The starting design is a 64-residue minibinder whose two helices lie against a mostly helical surface of its target, a nucleotidyltransferase substrate-binding family protein from Megasphaera.

Target sequence: MGMSFEAFNASLTVLAQGADEDLNNLYIRNGIIRLFCKQFDAACDLFRSMLRQDGDALTVMGTAKEVIMAAYDSYSFVEEDVWLAMLEDRAGRNRQEPDSAVVWRIFSVYVPALQLLAVEATKKMYD

Starting binder sequence: DMTLEELEEQIYFSSRSLRRDAKAAAEAMAEDPDSPFTQLLVKAYQQAKAQFDELMKQYKEKAQ

A model of the two together, with the target as the first chain:
Amino acid sequence: MGMSFEAFNASLTVLAQGADEDLNNLYIRNGIIRLFCKQFDAACDLFRSMLRQDGDALTVMGTAKEVIMAAYDSYSFVEEDVWLAMLEDRAGRNRQEPDSAVVWRIFSVYVPALQLLAVEATKKMYD
Amino acid sequence: DMTLEELEEQIYFSSRSLRRDAKAAAEAMAEDPDSPFTQLLVKAYQQAKAQFDELMKQYKEKAQ
Repeated sequence: MGMSFEAFNASLTVLAQGADEDLNNLYIRNGIIRLFCKQFDAACDLFRSMLRQDGDALTVMGTAKEVIMAAYDSYSFVEEDVWLAMLEDRAGRNRQEPDSAVVWRIFSVYVPALQLLAVEATKKMYD
Repeated sequence: DMTLEELEEQIYFSSRSLRRDAKAAAEAMAEDPDSPFTQLLVKAYQQAKAQFDELMKQYKEKAQ
């Protein structure tokens, strides 16, 4: 978890600080969504690392959805519906919605879930 | 004053409450953004978010 976890935490801090920006600005919203997509990819890689350490070598080679399902099965803090919703927004499958709706979900639900992951991954690292 | 372990548990619990309040507020906003009921749900979400953010702040300070 070493360098990838440090990168995860650093980028999460930057993403979370985006809540203080002018969210009525189109360019700010697009930047936040881009940062979220990168953060989601980093979170999946973090899950892969955690699952590999716990002996789940086969599922970690799978898709983001398969990784989320394995993480849900392995870690009680992972709420499946939240992480699958992140995947839908990451994949751009909610394109008919305005960007403001996606940004609202990022700060209201996704950033807190990512911050919880950071807390739980820290616990696992220092055990 | 909470221990690190107590903060971790409260963050977990608060995250679940926040997720439920955020979903309820979003659904009410989509249906009728101007109703007093919707505004109560938004306020409940805002309070849950503030609680979660405060716990995260305390966690970061204590985890140093």

On the binder's first helix, Glu8, Tyr12, Leu18, Ala22 and Ala26 rest against the target, while Arg19 forms salt bridges with target Glu79 and Asp81. On the second, Tyr45, Lys49, Phe52, Met56 and Tyr59 cover a strip running from target Trp104 to Val119. All structures and outcomes here come from computation, not experiment.

Each variant is compared with the parent sequence, the best design up to that point, and its mutations carry forward only if it improves on that parent.

## Variant 1: Glu8

True or false: mutating glutamate 8 to glutamine would boost affinity for the target?

Prediction: False; affinity stays about level. Either side chain lies against target Val119 and Lys123, so the negative charge seems dispensable. Binder Arg16 also gains a salt bridge to target Glu79, without a net benefit.

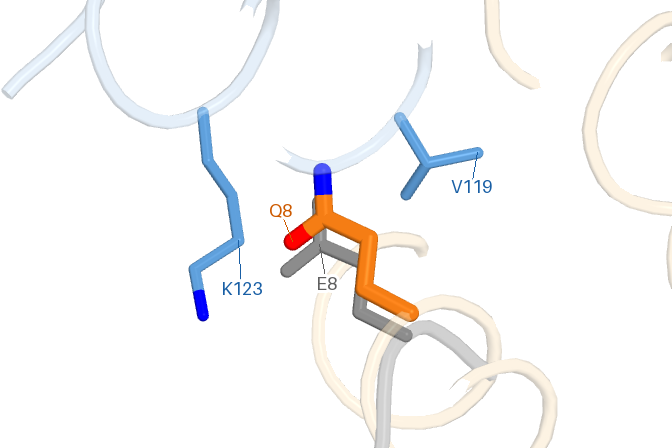
Glutamate 8 to glutamine beside target Val119 and Lys123, with the old side chain gray, the new one orange and target residues blue. Here and below, any dashes link polar atoms that lie close in one sampled model; the text counts only contacts that most of the models share.

## Variant 2: Ser15, Tyr45, Lys49

Would mutating serine 15 to glutamate, tyrosine 45 to proline and lysine 49 to arginine weaken binding?

Prediction: Yes, greatly, and no reliable pose emerges. In the parent, Tyr45 covers target Trp104 and Ser108, Lys49 meets target Pro112, and Ser15 grazes target Pro112 and Leu116. A helix-breaking proline is a plausible culprit, though the other mutations may contribute.

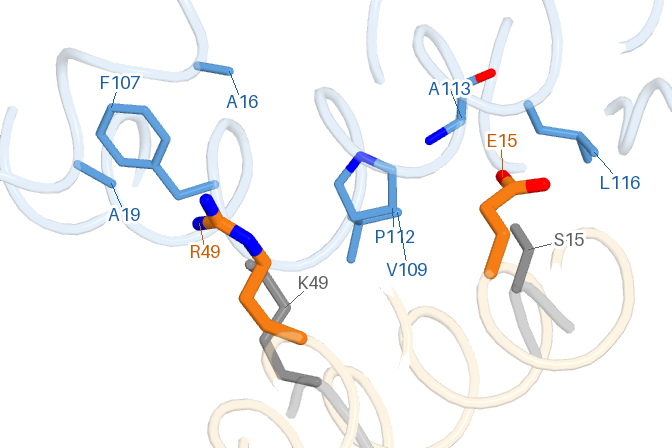
Serine 15 to glutamate and lysine 49 to arginine, overlaid on the earlier pose near target Phe107, Val109, Pro112 and Leu116.

## Variant 3: Tyr45

What is the impact of tyrosine 45 to methionine on binding strength?

Prediction: It decreases. Methionine still reaches target Trp104 and Ser108, but a flexible chain probably fits the flat face of tryptophan less well than an aromatic ring does.

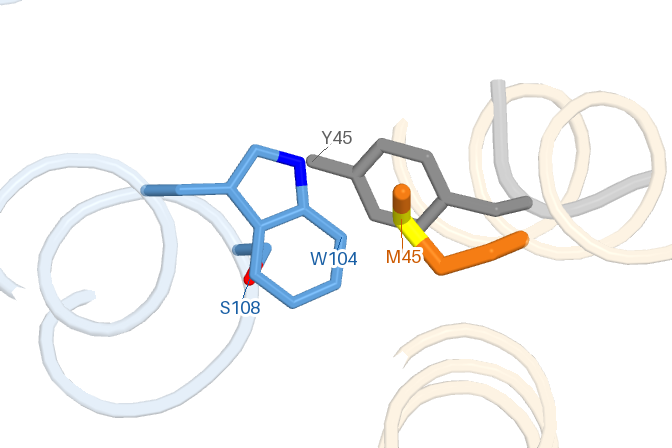
Tyrosine 45 to methionine beside target Trp104 and Ser108.

## Variant 4: Arg16

Does arginine 16 to leucine give better affinity than the parent sequence has?

Prediction: No, poorer affinity. Arginine only brushes target Glu79 here, whereas leucine sits against it. The closer contact probably cannot make up for losing a positive charge beside this acidic loop residue.

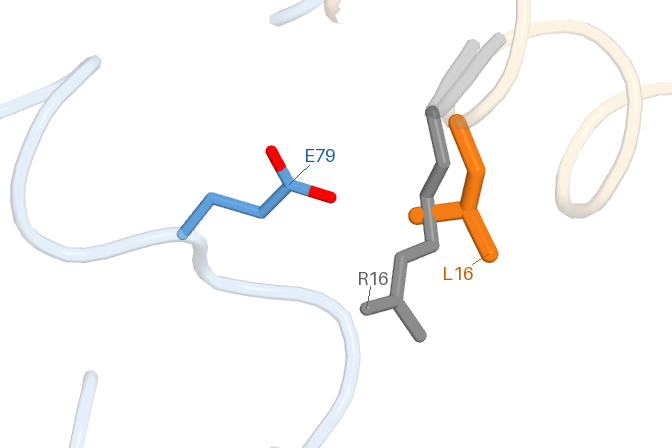
Arginine 16 to leucine beside target Glu79.

## Variant 5: Arg19

Is arginine 19 to threonine an upgrade for binding?

Prediction: Yes, it's an upgrade, and it joins the parent sequence. Arginine's salt bridges to target Glu79 and Asp81 and its contact with Val82 give way to a hydrogen bond with Glu79. Binder Met29 also comes to rest on target Trp104, suggesting that the shorter side chain lets the helix settle differently.

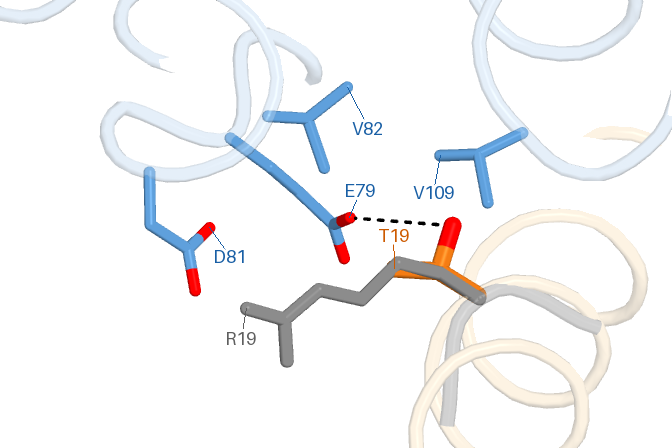
Arginine 19 to threonine near target Glu79, Asp81, Val82 and Val109.

## Variant 6: Ala22, Tyr45, Tyr59

True or false: alanine 22 to histidine, tyrosine 45 to glycine and tyrosine 59 to valine would together boost affinity?

Prediction: False; affinity falls sharply, leaving the binder's placement uncertain. The rings that covered target Trp104, Ser108 and Val119 are gone, and histidine adds bulk where alanine skimmed target Trp104, Ser108 and Val109. Any of these could be responsible.

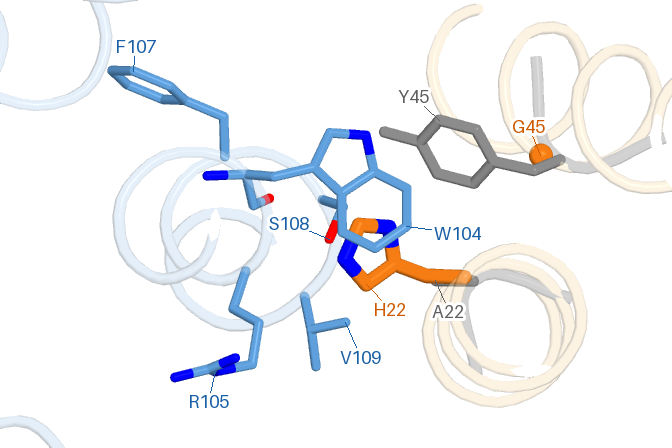
Alanine 22 to histidine and tyrosine 45 to glycine, overlaid on the earlier pose near target Trp104, Ser108 and Val109.

## Variant 7: Tyr59

Would the tyrosine 59 to aspartate variant bind less well than the parent sequence?

Prediction: Yes, far less well, with no dependable pose. Late in the second helix, tyrosine leans on target Val119. A short, charged aspartate is presumably a poor partner for that hydrophobic side chain.

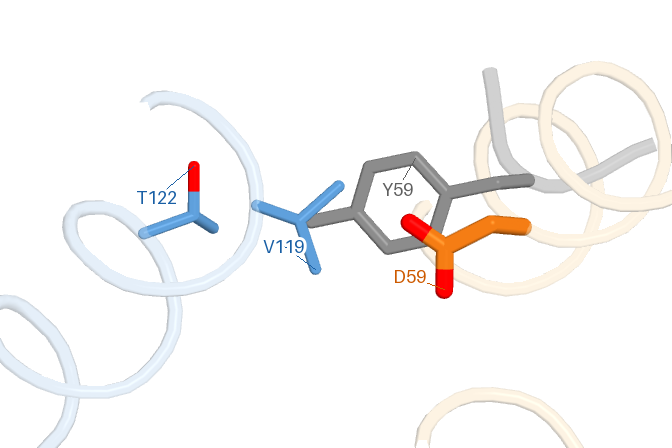
Tyrosine 59 to aspartate near target Val119 and Thr122.

## Variant 8: Tyr45

How does tyrosine 45 to proline alone affect binding strength?

Prediction: It decreases steeply. Proline touches target Trp104 but loses Ser108, and a new contact between binder Ala25 and that tryptophan does not compensate. Proline lacks both an aromatic ring and a backbone hydrogen-bond donor, so packing and helix shape may both suffer.

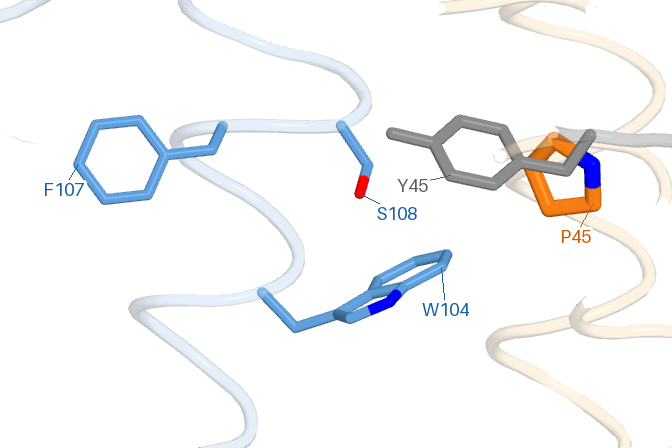
Tyrosine 45 to proline near target Trp104, Phe107 and Ser108.

## Variant 9: Ser15, Arg16, Ala25

Do serine 15 to threonine, arginine 16 to aspartate and alanine 25 to leucine give better affinity?

Prediction: No, much poorer affinity, and no convincing complex. In the current parent, Arg16 forms a salt bridge with target Glu79 and a hydrogen bond to the backbone of target Ser76. Aspartate could repel that glutamate. Binder Ser15 and Ala25 have little or no target contact, but enlarging them may also matter.

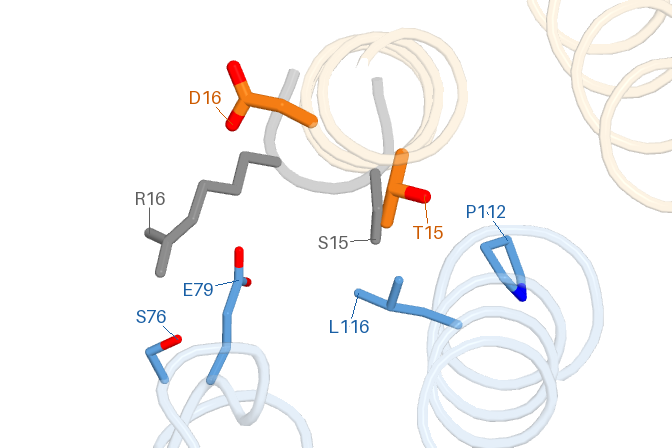
Arginine 16 to aspartate and serine 15 to threonine near target Ser76, Glu79, Pro112 and Leu116.

## Variant 10: Phe52

Is phenylalanine 52 to valine an upgrade for binding?

Prediction: No, it's a major downgrade, without a trustworthy pose. Phenylalanine spans target Pro112 and Gln115 from the second helix. Valine is probably too short to fill that space, and it is also less suited to helices.

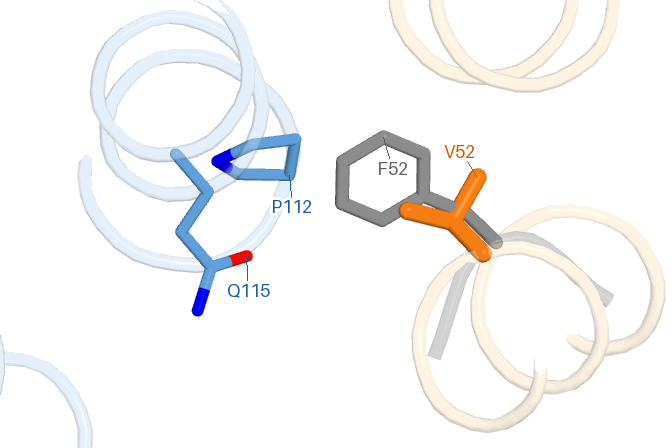
Phenylalanine 52 to valine, overlaid on the earlier pose beside target Pro112 and Gln115.

## Variant 11: Glu8, Ser15, Phe52

True or false: glutamate 8 to tyrosine, serine 15 to glutamate and phenylalanine 52 to tyrosine would boost affinity?

Prediction: False; affinity drops heavily, and the pose is unresolved. Judging from the parent, the mutations put bulk near target Val119 and Lys123, a charge near Leu116, and a hydroxyl near Pro112 and Gln115. Their effects cannot be separated.

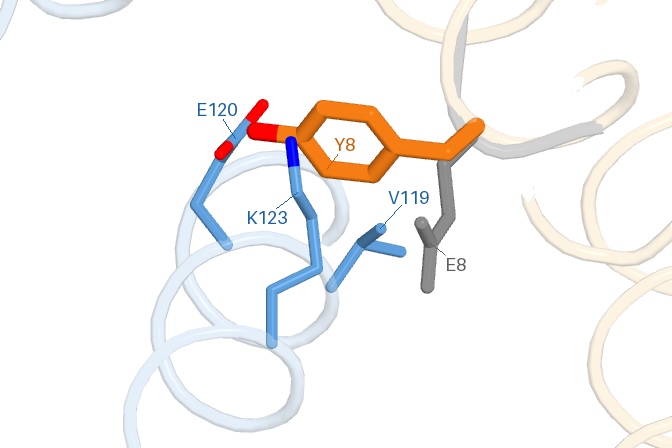
Glutamate 8 to tyrosine, overlaid on the earlier pose near target Val119, Glu120 and Lys123.

## Variant 12: Arg16

Would the arginine 16 to methionine variant bind less well than the parent sequence?

Prediction: Yes, much less well. Methionine lies against target Glu79 but supplies neither the salt bridge nor the hydrogen bond to the backbone of target Ser76. As with leucine, nonpolar contact appears a poor substitute for arginine's charged tip.

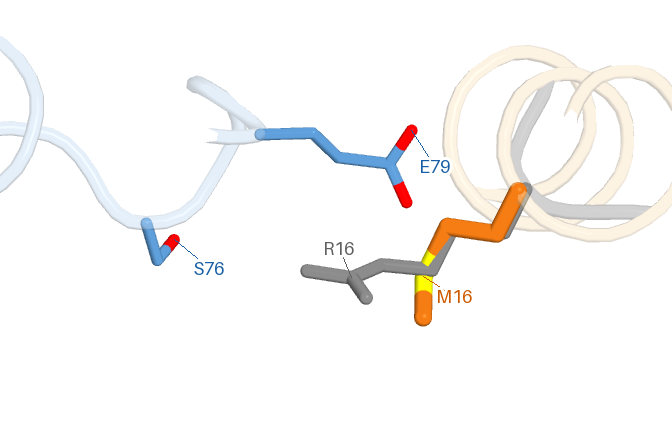
Arginine 16 to methionine beside target Ser76 and Glu79.

## Variant 13: Leu18

What does leucine 18 to lysine do to binding strength?

Prediction: It decreases greatly, and the binder finds no clear seat. Leucine in the first helix presses on the nonpolar ring of target Pro112, where burying lysine's charge would likely be costly.

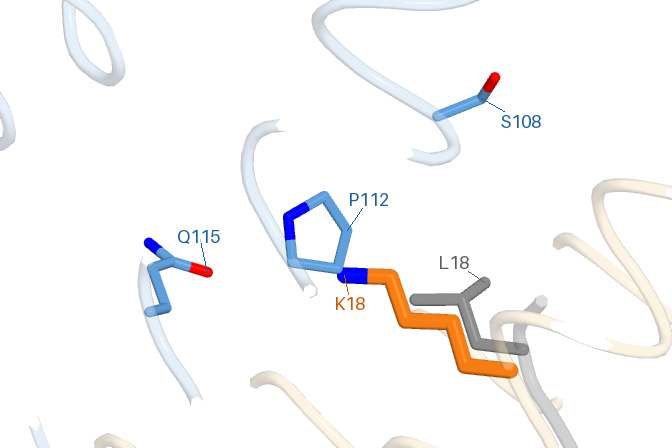
Leucine 18 to lysine near target Ser108, Pro112 and Gln115.

## Variant 14: Thr19

Does threonine 19 to glutamate give better affinity than the parent sequence has?

Prediction: No, far poorer affinity, with the placement in doubt. Threonine hydrogen-bonds to target Glu79. Glutamate would bring a negative charge close to target Glu79 and Asp81, making repulsion a likely cause.

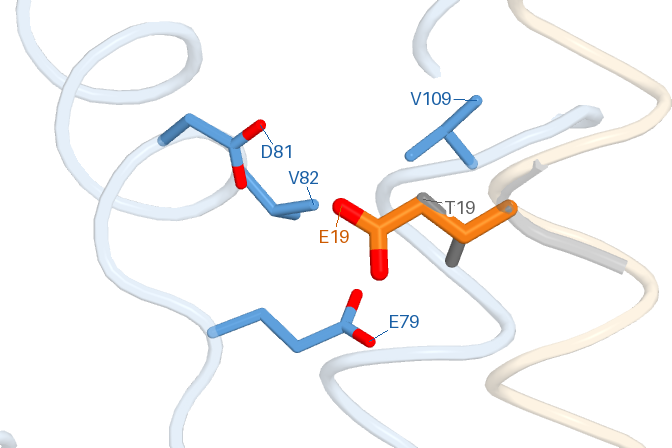
Threonine 19 to glutamate, overlaid on the earlier pose near target Glu79, Asp81, Val82 and Val109.

## Variant 15: Lys60

Is lysine 60 to asparagine an upgrade for binding?

Prediction: Yes, it's an upgrade, and it is carried forward. Near the end of the second helix, lysine just grazes target Gln115, and asparagine makes no lasting target contact. The contacts do not explain the gain.

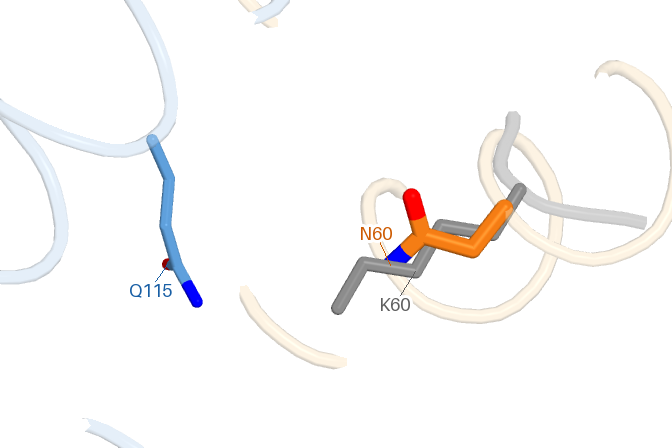
Lysine 60 to asparagine near target Gln115.

## Variant 16: Phe52

True or false: phenylalanine 52 to methionine would boost affinity?

Prediction: False; affinity goes far down. Methionine keeps target Pro112 but loses Gln115. Elsewhere, binder Ile11, Tyr12 and Ser15 gain contacts with target Val119, Leu116 and Pro112, while binder Thr19, Met29 and Lys49 lose their packing against target Glu79, Trp104 and Pro112. The ring may therefore help seat the whole binder.

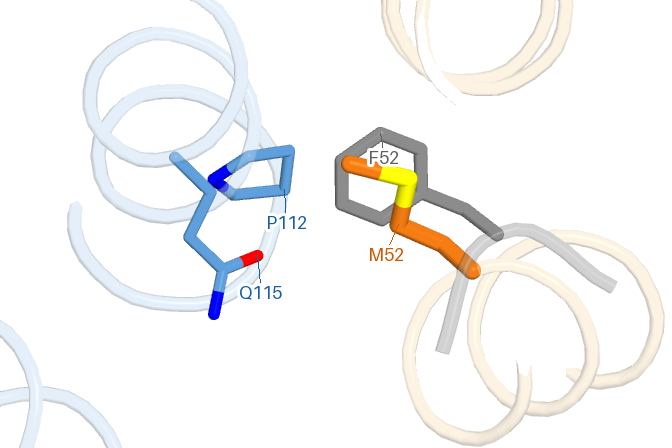
Phenylalanine 52 to methionine beside target Pro112 and Gln115.

## Variant 17: Ala26, Leu41, Lys57

What is the combined impact of alanine 26 to glycine, leucine 41 to alanine and lysine 57 to arginine?

Prediction: Binding strength increases, and all three enter the parent sequence. Glycine only skims target Trp104, where alanine rested, and binder positions 41 and 57 have no stable target contact before or after. Binder Ala22 now meets target Ser108, while binder Thr19 and Lys49 stop packing against target Glu79 and Pro112. A small shift in seating may help, but no single mutation can be credited.

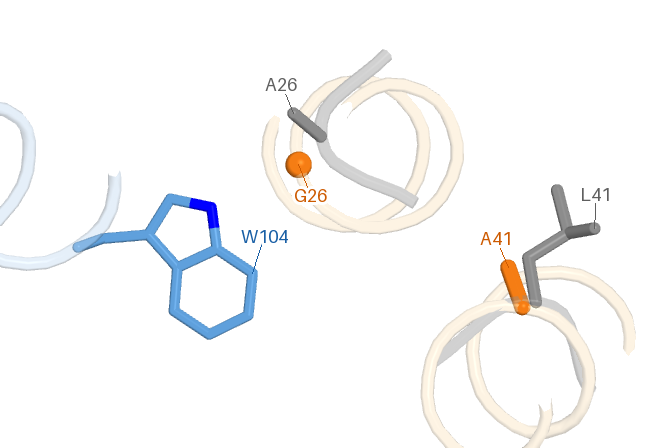
Alanine 26 to glycine and leucine 41 to alanine, shown with target Trp104.

## Variant 18: Glu8, Ile11, Gly26

Do glutamate 8 to glutamine, isoleucine 11 to serine and glycine 26 to alanine give better affinity?

Prediction: No, much poorer affinity, and no reliable pose. Gln8 and Ala26 are each tolerated in earlier sequences, so suspicion falls on polar Ser11, which replaces an isoleucine lightly touching target Leu116 and Val119. That mutation is not tested alone, however.

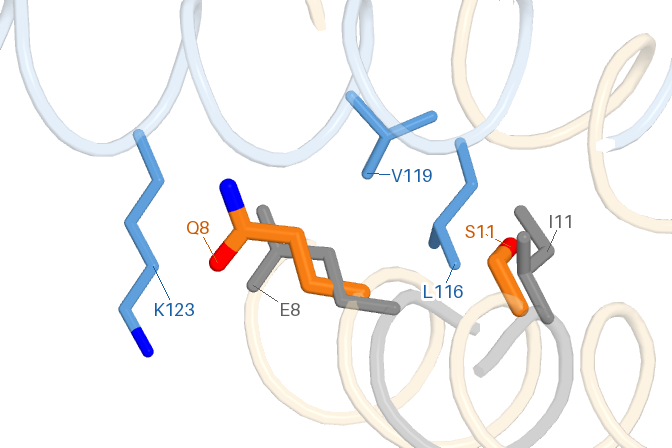
Glutamate 8 to glutamine and isoleucine 11 to serine near target Leu116, Val119 and Lys123.

## Variant 19: Met56

Is methionine 56 to glutamine an upgrade for binding?

Prediction: No, it's a large downgrade, with no well-defined complex. Methionine lies across target Gln115 and Val119. Glutamine is similar in length but polar, which suggests that this second-helix position depends on hydrophobic character.

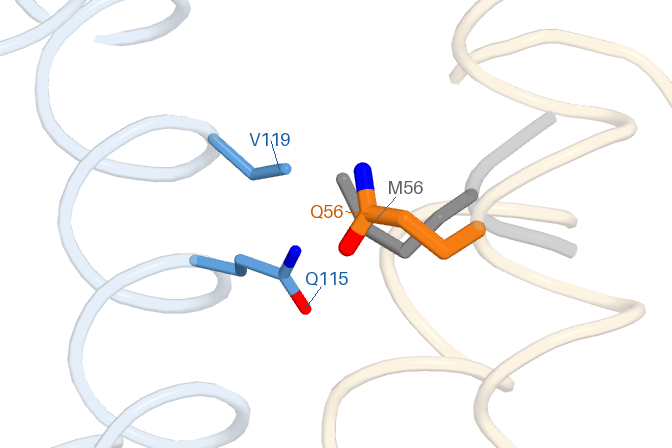
Methionine 56 to glutamine beside target Gln115 and Val119.

## What does this target want from a binder?

The best design is variant 17, which has a confidently modelled interface and is predicted to bind far better than the starting design. It carries arginine 19 to threonine, alanine 26 to glycine, leucine 41 to alanine, lysine 57 to arginine and lysine 60 to asparagine.

Final binder sequence: DMTLEELEEQIYFSSRSLTRDAKAAGEAMAEDPDSPFTQLAVKAYQQAKAQFDELMRQYNEKAQ

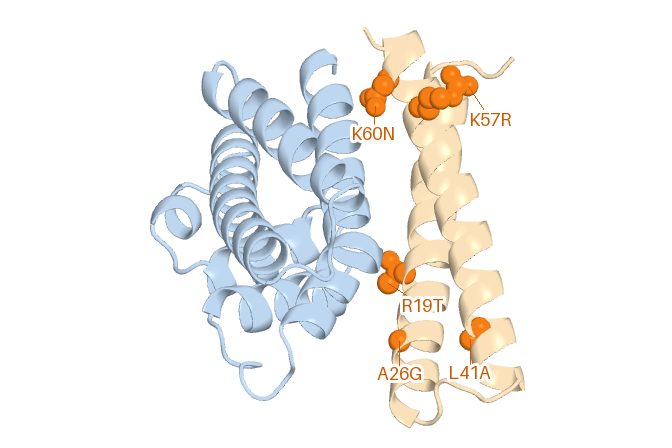
The final complex, with the target pale blue, the binder pale orange and side chains that differ from the start as orange spheres.

The predictions favor an aromatic and hydrophobic ridge on the binder's second helix: Tyr45 on target Trp104 and Ser108, Phe52 on target Pro112 and Gln115, Met56 on target Gln115 and Val119, and Tyr59 on target Val119. At positions 45 and 52, even methionine falls short of the ring.

On the first helix, they favor hydrophobic Leu18 against target Pro112, positively charged Arg16 at target Ser76 and Glu79, and small, neutral threonine over arginine or glutamate at position 19. In the final model, binder Glu8, Tyr12, Ala22 and Met29 add packing, and binder Lys23 forms a salt bridge with target Asp81.

The predictions argue against proline at binder position 45, small or polar replacements at the hydrophobic contacts, and negative charge facing target Glu79 and Asp81. Positions outside the main contacts are worth exploring, since some predicted gains accompany mutations at the edge of the interface.